Engineer: The target is the septum formation inhibitor MinC from Pseudomonadota.

Target sequence: MESARAAGLAAAPDAPPARAEAPAAEVREVVREVVHEVEVVREVPVAGPGTVVVDKPLRSGQQVYARGADLVVMAVVSFGAEVIADGNIHVYAPLRGRAIAGARGNTEARIFSTCLEPQLVSIAGIYRTTETELPDNVRGKPAQVRLDGEKLLFEPLA

Starting minibinder: LPEKLKFTFGGTEYVLSMSLYSLNGDDPDKPLLLDVIRRIFRDIRRKSGGDLNSKRVQSIFLELYVFAVNFQLKYQKDPDEPIPTFNQFIEKLQ

This is the structural model for those sequences.
């Protein structure tokens, strides 16, 4: 597998290639370059998680789970529908059902919606249900949900 | 993931802890989580007089559902095991 391939547009067209070890035989002043390679942890590109995209409305009783991935939903998540992801969840439509992000414990996951009206949101097992109404500045409006410690924060999108 | 779920209903405090249960009965010293949740469900049904549609009861069932989903994802051995929907979860509780 090769290092700079995916990220390398701006940084890598001519990218300083990961240098091979210094030549073994030529001993003059090249010693310095070989020592560098011995101590350097080479950065290996790791493929990022995929993104699952759902273009259809989700109705009551329907579920989508994005395992190991982010989830992007381009249509309504109705009351009684469920969207689950190991990563982030984006709903570019009303989110009226249930959203479970960071489902395997990723506390950095977030939930985004252009119209946040959920039955339940959860990030990494920390949850909020509809028993208490969301504040006016986020309810039914563009908003994000994120964790700060063990507390869910609900913030308008700018 | 939080280890515990805690809530109060009808004067009773319920506490669940992930370390106390098994998913598939593979630990004979631990009850199945689903069986524990079934007992809680029956107790709530009795205390609510059968009215399971209140905001409070539905919120509790959603909390139990999230706990069960997180428990399954943490302990399942088959990564392709389907996650039950909330409706399927409730059906298992009767």
């Amino acid at each position: 597998m090769e290092s700079a391939r995916a990220a390398g547009l701006a940084a890598a067209p001519d990218a300083p290639p990961a240098r091979a070890e210094a030549p073994a035989a030529e001993v003059r002043e090249v010693v310095r370059e070989v020592v560098h390679e011995v101590e350097v942890v080479r950065e290996v590109p790791v493929a990022g998680p995929g993104t699952v995209v759902v273009d259809k409305p989700l109705r009551s009783g329907q579920q989508v789970y994005a395992r190991g991935a982010d989830l992007v939903v381009m249509a309504v998540v109705s009351f009684g529908a469920e969207v689950i992801a190991d990563g982030n969840i984006h709903v570019y439509a009303p989110l009226r059902g249930r959203a479970i992000a960071g489902a395997r414990g990723n506390t950095e996951a977030r939930i985004f919606s252009t119209c946040l009206e959920p039955q339940l949101v959860s990030i990494a097992g920390i949850y909020r249900t509809t028993e208490t109404e969301l504040p006016d500045n986020v309810r039914g409006k563009p908003a994000q949900v994120r964790l700060d410690g063990e507390k869910l924060l609900f913030e308008p999108l700018a | 993931l939080p280890e515990k779920l805690k809530f109060t209903f009808g004067g009773t405090e319920y506490v669940l802890s992930m370390s106390l249960y098994s998913l598939n009965g593979d630990d004979p010293d631990k009850p199945l989580l689903l069986d524990v949740i079934r007992r809680i469900f029956r107790d709530i049904r009795r205390k609510s007089g059968g009215d399971l549609n209140s905001k409070r009861v539905q919120s509790i069932f959603l909390e139990l559902y999230v706990f069960a989903v997180n428990f399954q994802l943490k302990y399942q051995k088959d990564p392709d095991e389907p996650i039950p929907t909330f409706n399927q979860f409730i059906e298992k509780l009767q």

Analyst: All structures and effects of sequence changes here are inferred from computed predictions, not measured.

Engineer: The first mutant changes binder proline 2 to arginine and proline 84 to leucine. Pro2 rests on target Gly125 and Ile126, while the Pro84 backbone hydrogen-bonds to target Gln63. What happens?

Analyst: Predicted binding is improved, so this becomes the parent sequence. Arg2 keeps that packing, reaches target Tyr127 and forms a backbone hydrogen bond with target Ala124. Leu84 retains the Gln63 bond. Unlike proline, arginine has a backbone NH to donate, which may help, but either replacement could be responsible.

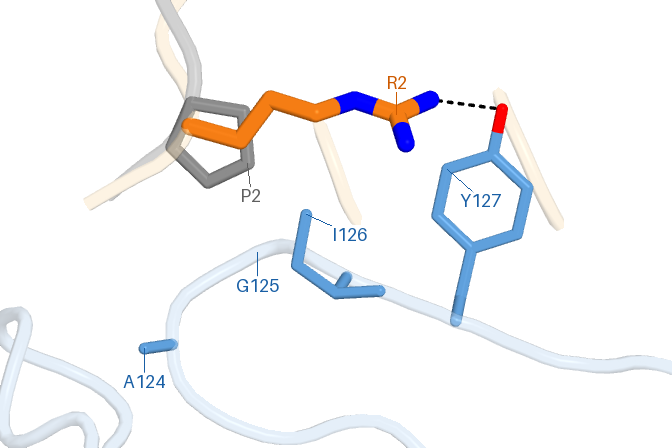
Proline 2 to arginine beside target Ala124 through Tyr127, with the old side chain gray, the new one orange and the target blue. Here and below, any dashes link polar atoms that lie close in one sampled model; the text counts only contacts that most of the models share.

Engineer: What about serine 19 to glutamate, in a binder loop with no stable target contact?

Analyst: It improves predicted binding and joins the parent sequence. The binder shifts, but Glu19 makes no lasting contact either, so the contacts leave the gain unexplained.

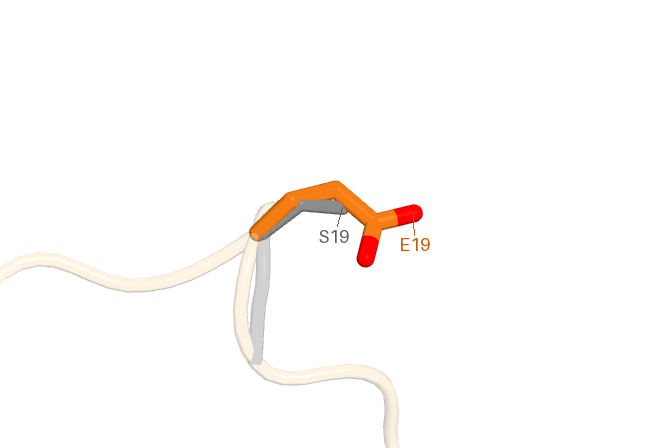
Serine 19 to glutamate, with no target residue near enough to draw.

Engineer: Next is leucine 62 to threonine, in the binder's second helix. Leu62 lies against target Thr129.

Analyst: Predicted binding is greatly reduced. Thr62 touches target Leu120 as well as Thr129, while binder Leu73 loses its packing with target Arg104. Threonine's short, branched side chain suits helices poorly, which may be the cost.

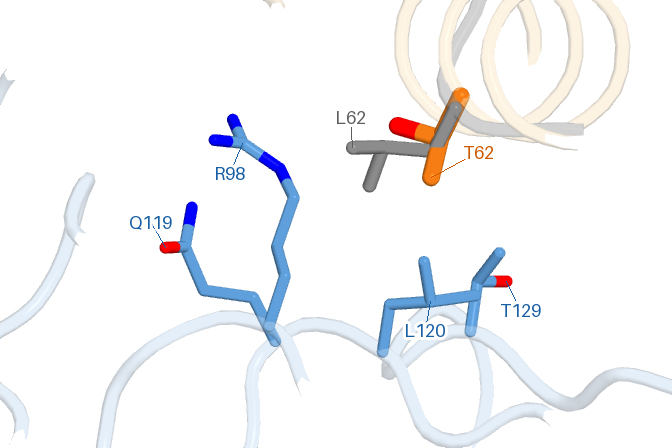
Leucine 62 to threonine near target Arg98, Leu120 and Thr129.

Engineer: Suppose the binder loops change tyrosine 21 to phenylalanine, leucine 23 to valine and glutamine 76 to alanine. The first two lack steady contacts, and Gln76 grazes target Arg67.

Analyst: That sharply reduces predicted binding. None of the new residues holds a contact. The pose shifts, and binder Leu1 and Arg2 both let go of target Ala124, suggesting an indirect effect on the binder's N-terminus.

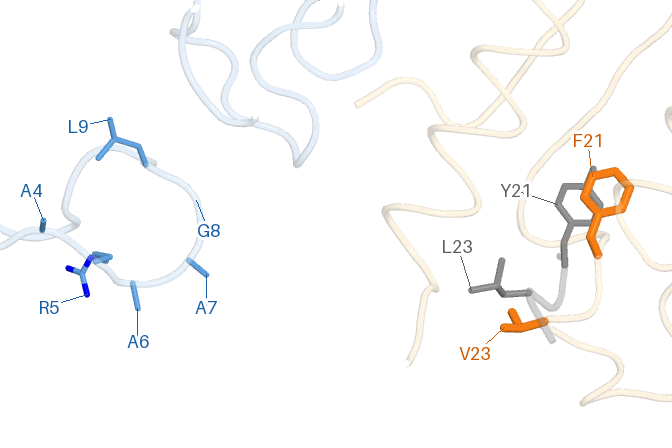
Tyrosine 21 to phenylalanine and leucine 23 to valine, with target Ala4 through Leu9.

Engineer: How about leucine 34 to phenylalanine with glutamate 63 to tryptophan? Leu34, in the binder's first helix, has no regular target partner, and Glu63, in the second, leans on target Tyr127.

Analyst: Predicted binding falls a long way. Trp63 spans target Tyr127 and Thr129, but binder Leu1 loses its packing and binder Asn70 its hydrogen bond to the target Ala103 backbone. Added bulk at either site may push the binder out of position.

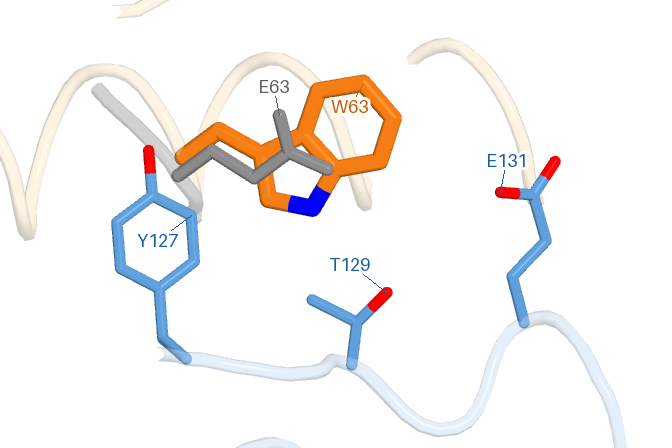
Glutamate 63 to tryptophan near target Tyr127, Thr129 and Glu131.

Engineer: Now take leucine 62 to glutamate, glutamine 72 to phenylalanine and glutamine 76 to arginine. Binder Leu62 meets target Thr129, Gln72 in the same helix has no stable contact, and Gln76 brushes target Arg67.

Analyst: Together they improve predicted binding, and all three enter the parent sequence. Glu62 packs against target Arg98 and forms a salt bridge with it. Phe72 finds no steady partner, and Arg76 sits near the like-charged target Arg67. The salt bridge is a plausible reason, though this mutant doesn't isolate it.

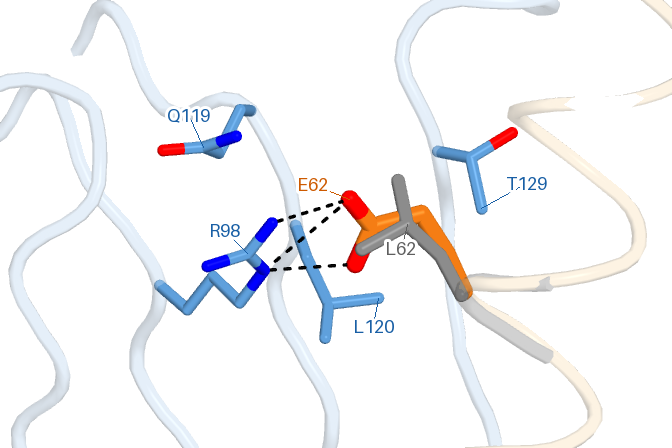
Leucine 62 to glutamate among target Arg98, Leu120 and Thr129.

Engineer: What follows from leucine 5 to valine plus tyrosine 21 to lysine? Leu5, on the binder's first strand, sits against target Tyr127, and Tyr21 has no lasting contact.

Analyst: A large reduction in predicted binding. Val5 only skims Tyr127, and Lys21 gains no partner. Valine may be too short to cover the ring, although the lysine could also contribute.

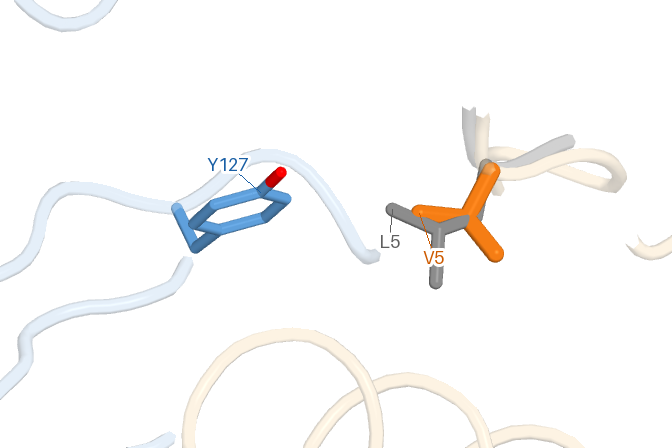
Leucine 5 to valine beside target Tyr127.

Engineer: Consider threonine 12 to glutamate and threonine 85 to phenylalanine. Thr12, on the binder's second strand, makes no steady contact, while the loop residue Thr85 touches target Gln63.

Analyst: Predicted binding is much reduced, and the binder can no longer be placed reliably, so its new contacts are unknown. A large ring might not fit beside Gln63, but that is conjecture.

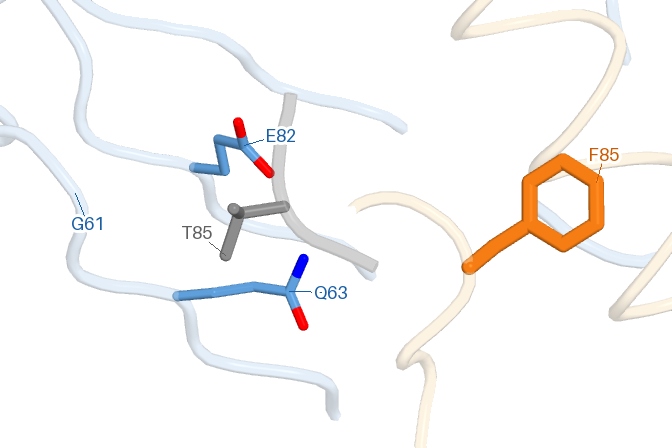
Threonine 85 to phenylalanine, overlaid on the parent's pose near target Gly61, Gln63 and Glu82.

Engineer: And leucine 1 to tyrosine alone? Binder Leu1 nestles against target Gly105 and Ala124.

Analyst: This reduces predicted binding substantially. Tyr1 touches the same two residues, so the contacts don't explain it. Perhaps that spot suits a compact aliphatic side chain better than a broad ring.

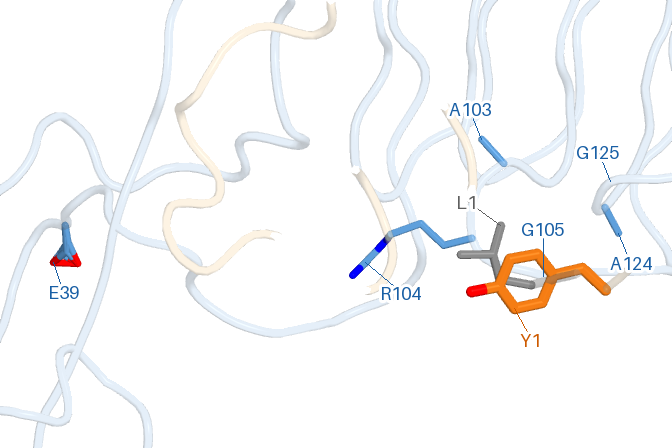
Leucine 1 to tyrosine near target Gly105 and Ala124.

Engineer: Another mutant changes that same leucine 1 to asparagine, with isoleucine 40 to lysine. Ile40, in the binder's first helix, has no stable target contact.

Analyst: Predicted binding drops steeply. Asn1 leaves target Gly105 and Ala124 and only grazes target Ile126 and Glu150. Binder Arg2 and Asn70 lose their hydrogen bonds to the target backbone. A polar residue may anchor the terminus poorly, and Lys40 might disturb the fold.

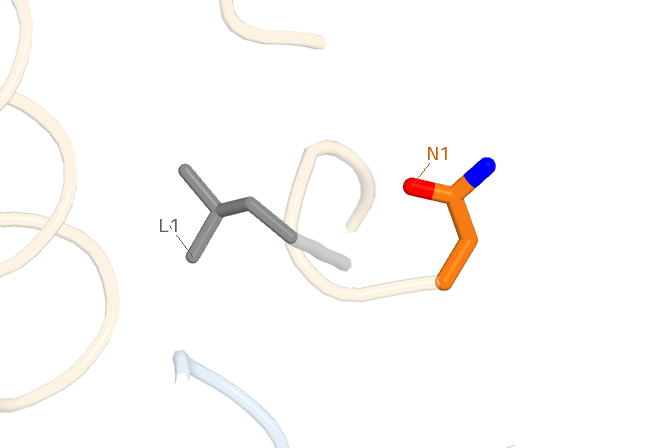
Leucine 1 to asparagine, with no target residue within drawing distance.

Engineer: What if we return arginine 2 to proline and glutamate 62 to leucine? In the parent, Arg2 bonds to the target Ala124 backbone, lies on Gly125 and Ile126, and now pairs with target Glu150. Glu62 pairs with target Arg98.

Analyst: Predicted binding is greatly reduced, and the binder adopts a different pose. Pro2 keeps only the packing, and Leu62 returns to target Thr129. Losing the salt bridges and backbone bond probably matters, though the two positions' shares can't be separated.

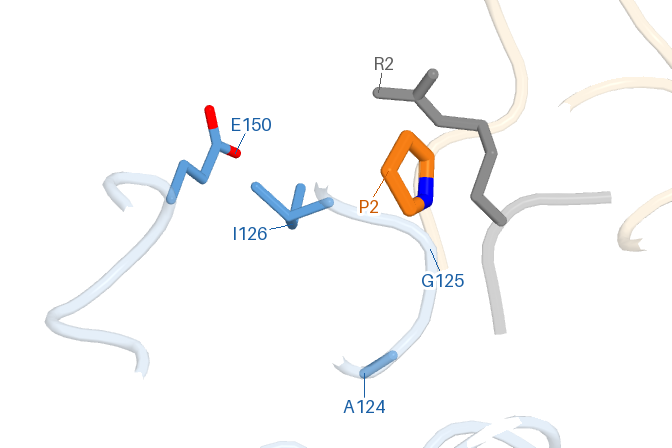
Arginine 2 to proline beside target Ala124, Gly125, Ile126 and Glu150.

Engineer: Next come serine 17 to leucine and leucine 73 to glutamate. Ser17, on the binder's second strand, lacks a steady partner. Leu73, on its second helix, contacts target Tyr65, Ala103 and Arg104.

Analyst: The reduction in predicted binding is large, and no dependable pose emerges. Putting a charge where leucine was packed may be costly even with an arginine nearby, but Leu17 can't be ruled out.

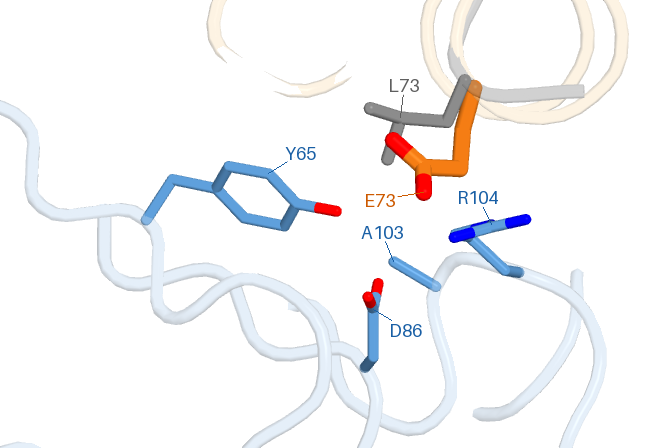
Leucine 73 to glutamate, overlaid on the parent's pose near target Tyr65, Asp86, Ala103 and Arg104.

Engineer: How do leucine 1 to methionine, arginine 56 to glutamate and serine 59 to alanine fare? Leu1 touches target Gly105 and Ala124. On the binder's second helix, Arg56 makes a salt bridge with target Glu131, and Ser59 hydrogen-bonds to target Thr129 and Glu131.

Analyst: They strongly reduce predicted binding. Met1 keeps leucine's contacts, but Glu56 hardly reaches Glu131, and Ala59 touches it without hydrogen bonding. Binder Glu63 also loses its bond to target Tyr127. Dismantling this polar network is a likely cause, though methionine may contribute.

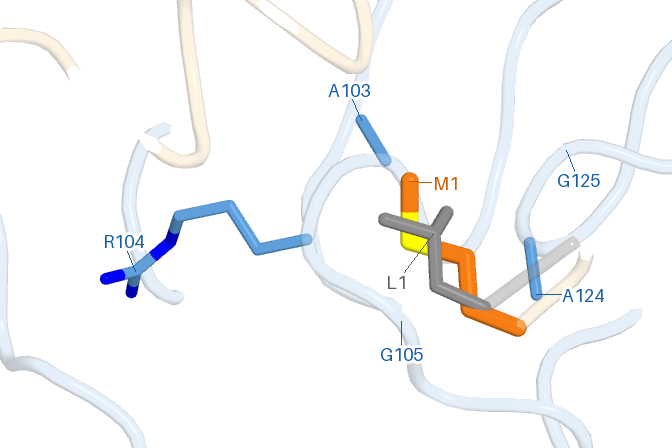
Leucine 1 to methionine near target Gly105, Ala124 and Gly125.

Engineer: Take arginine 2 to lysine, lysine 55 to proline and phenylalanine 86 to tyrosine. Binder Arg2 engages target Ala124 through Ile126 and Glu150, and Lys55 rests on target Glu131. Phe86, in the binder's third helix, lies on target Arg98 and bonds through its backbone to target Glu82.

Analyst: Predicted binding is reduced. Lys2 and Tyr86 preserve those contacts, while Pro55 loses Glu131. Proline may also unsettle the second helix, but no single replacement can be blamed.

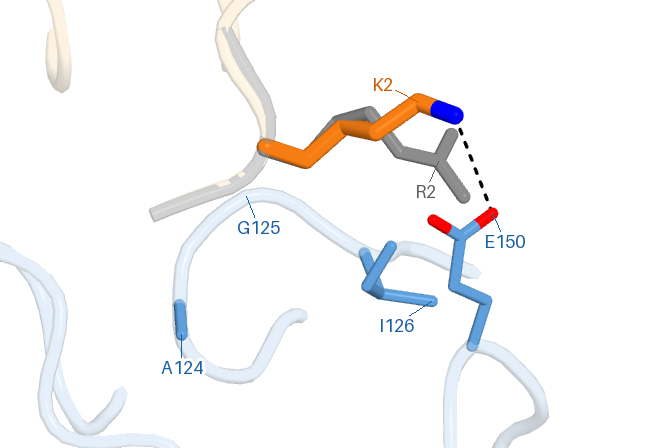
Arginine 2 to lysine beside target Ala124, Gly125, Ile126 and Glu150.

Engineer: What does glutamate 62 to lysine do alone? Binder Glu62 has the salt bridge to target Arg98.

Analyst: It reduces predicted binding severely. Lys62 lies on target Leu120 and Thr129 instead, and binder Ser59 loses its hydrogen bond to target Glu131. Arg98 presumably repels the lysine, which supports a preference for negative charge here.

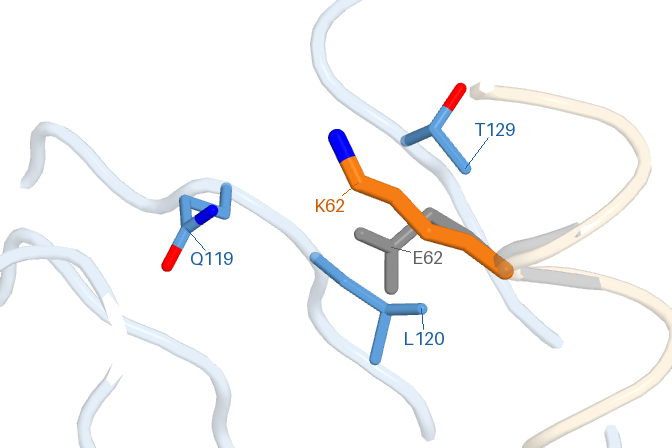
Glutamate 62 to lysine near target Gln119, Leu120 and Thr129.

Engineer: Which design is best overall?

Analyst: The one carrying proline 2 to arginine, serine 19 to glutamate, leucine 62 to glutamate, glutamine 72 to phenylalanine, glutamine 76 to arginine and proline 84 to leucine. Its predicted binding is greatly improved over the start, and its interface is modelled with confidence.

Final sequence: LREKLKFTFGGTEYVLSMELYSLNGDDPDKPLLLDVIRRIFRDIRRKSGGDLNSKRVQSIFEELYVFAVNFFLKYRKDPDEPILTFNQFIEKLQ

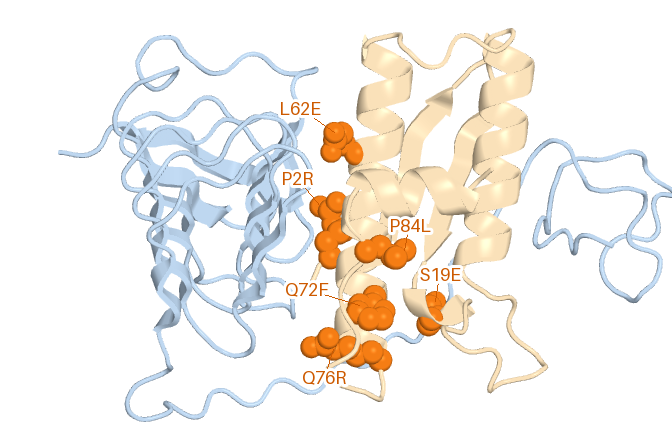
The final complex, with the target pale blue, the binder pale orange and the changed side chains as orange spheres.

Engineer: So what does this target want from a binder?

Analyst: At the binder's N-terminus, the predictions favor leucine at position 1 against target Gly105 and Ala124, and arginine at 2, bonding to the Ala124 backbone and pairing with target Glu150. Position 5 appears to need leucine's reach to cover target Tyr127.

Along the second helix, they favor complementary polar groups: Glu62 facing target Arg98, and Lys55, Arg56 and Ser59 around target Glu131. Binder Val66 and Leu73 supply hydrophobic packing, while binder Tyr65 and Asn70 hydrogen-bond to target Glu82 and Ala103. Binder residues 83 to 86 extend the interface over target Gln63, Tyr65 and Glu82.

Single replacements argue against tyrosine at binder position 1 and threonine or lysine at 62. Less certainly, since they come in combinations, the predictions also disfavor asparagine at 1, proline at 2 or 55, glutamate at 56 or 73, and bulky rings at 63 or 85.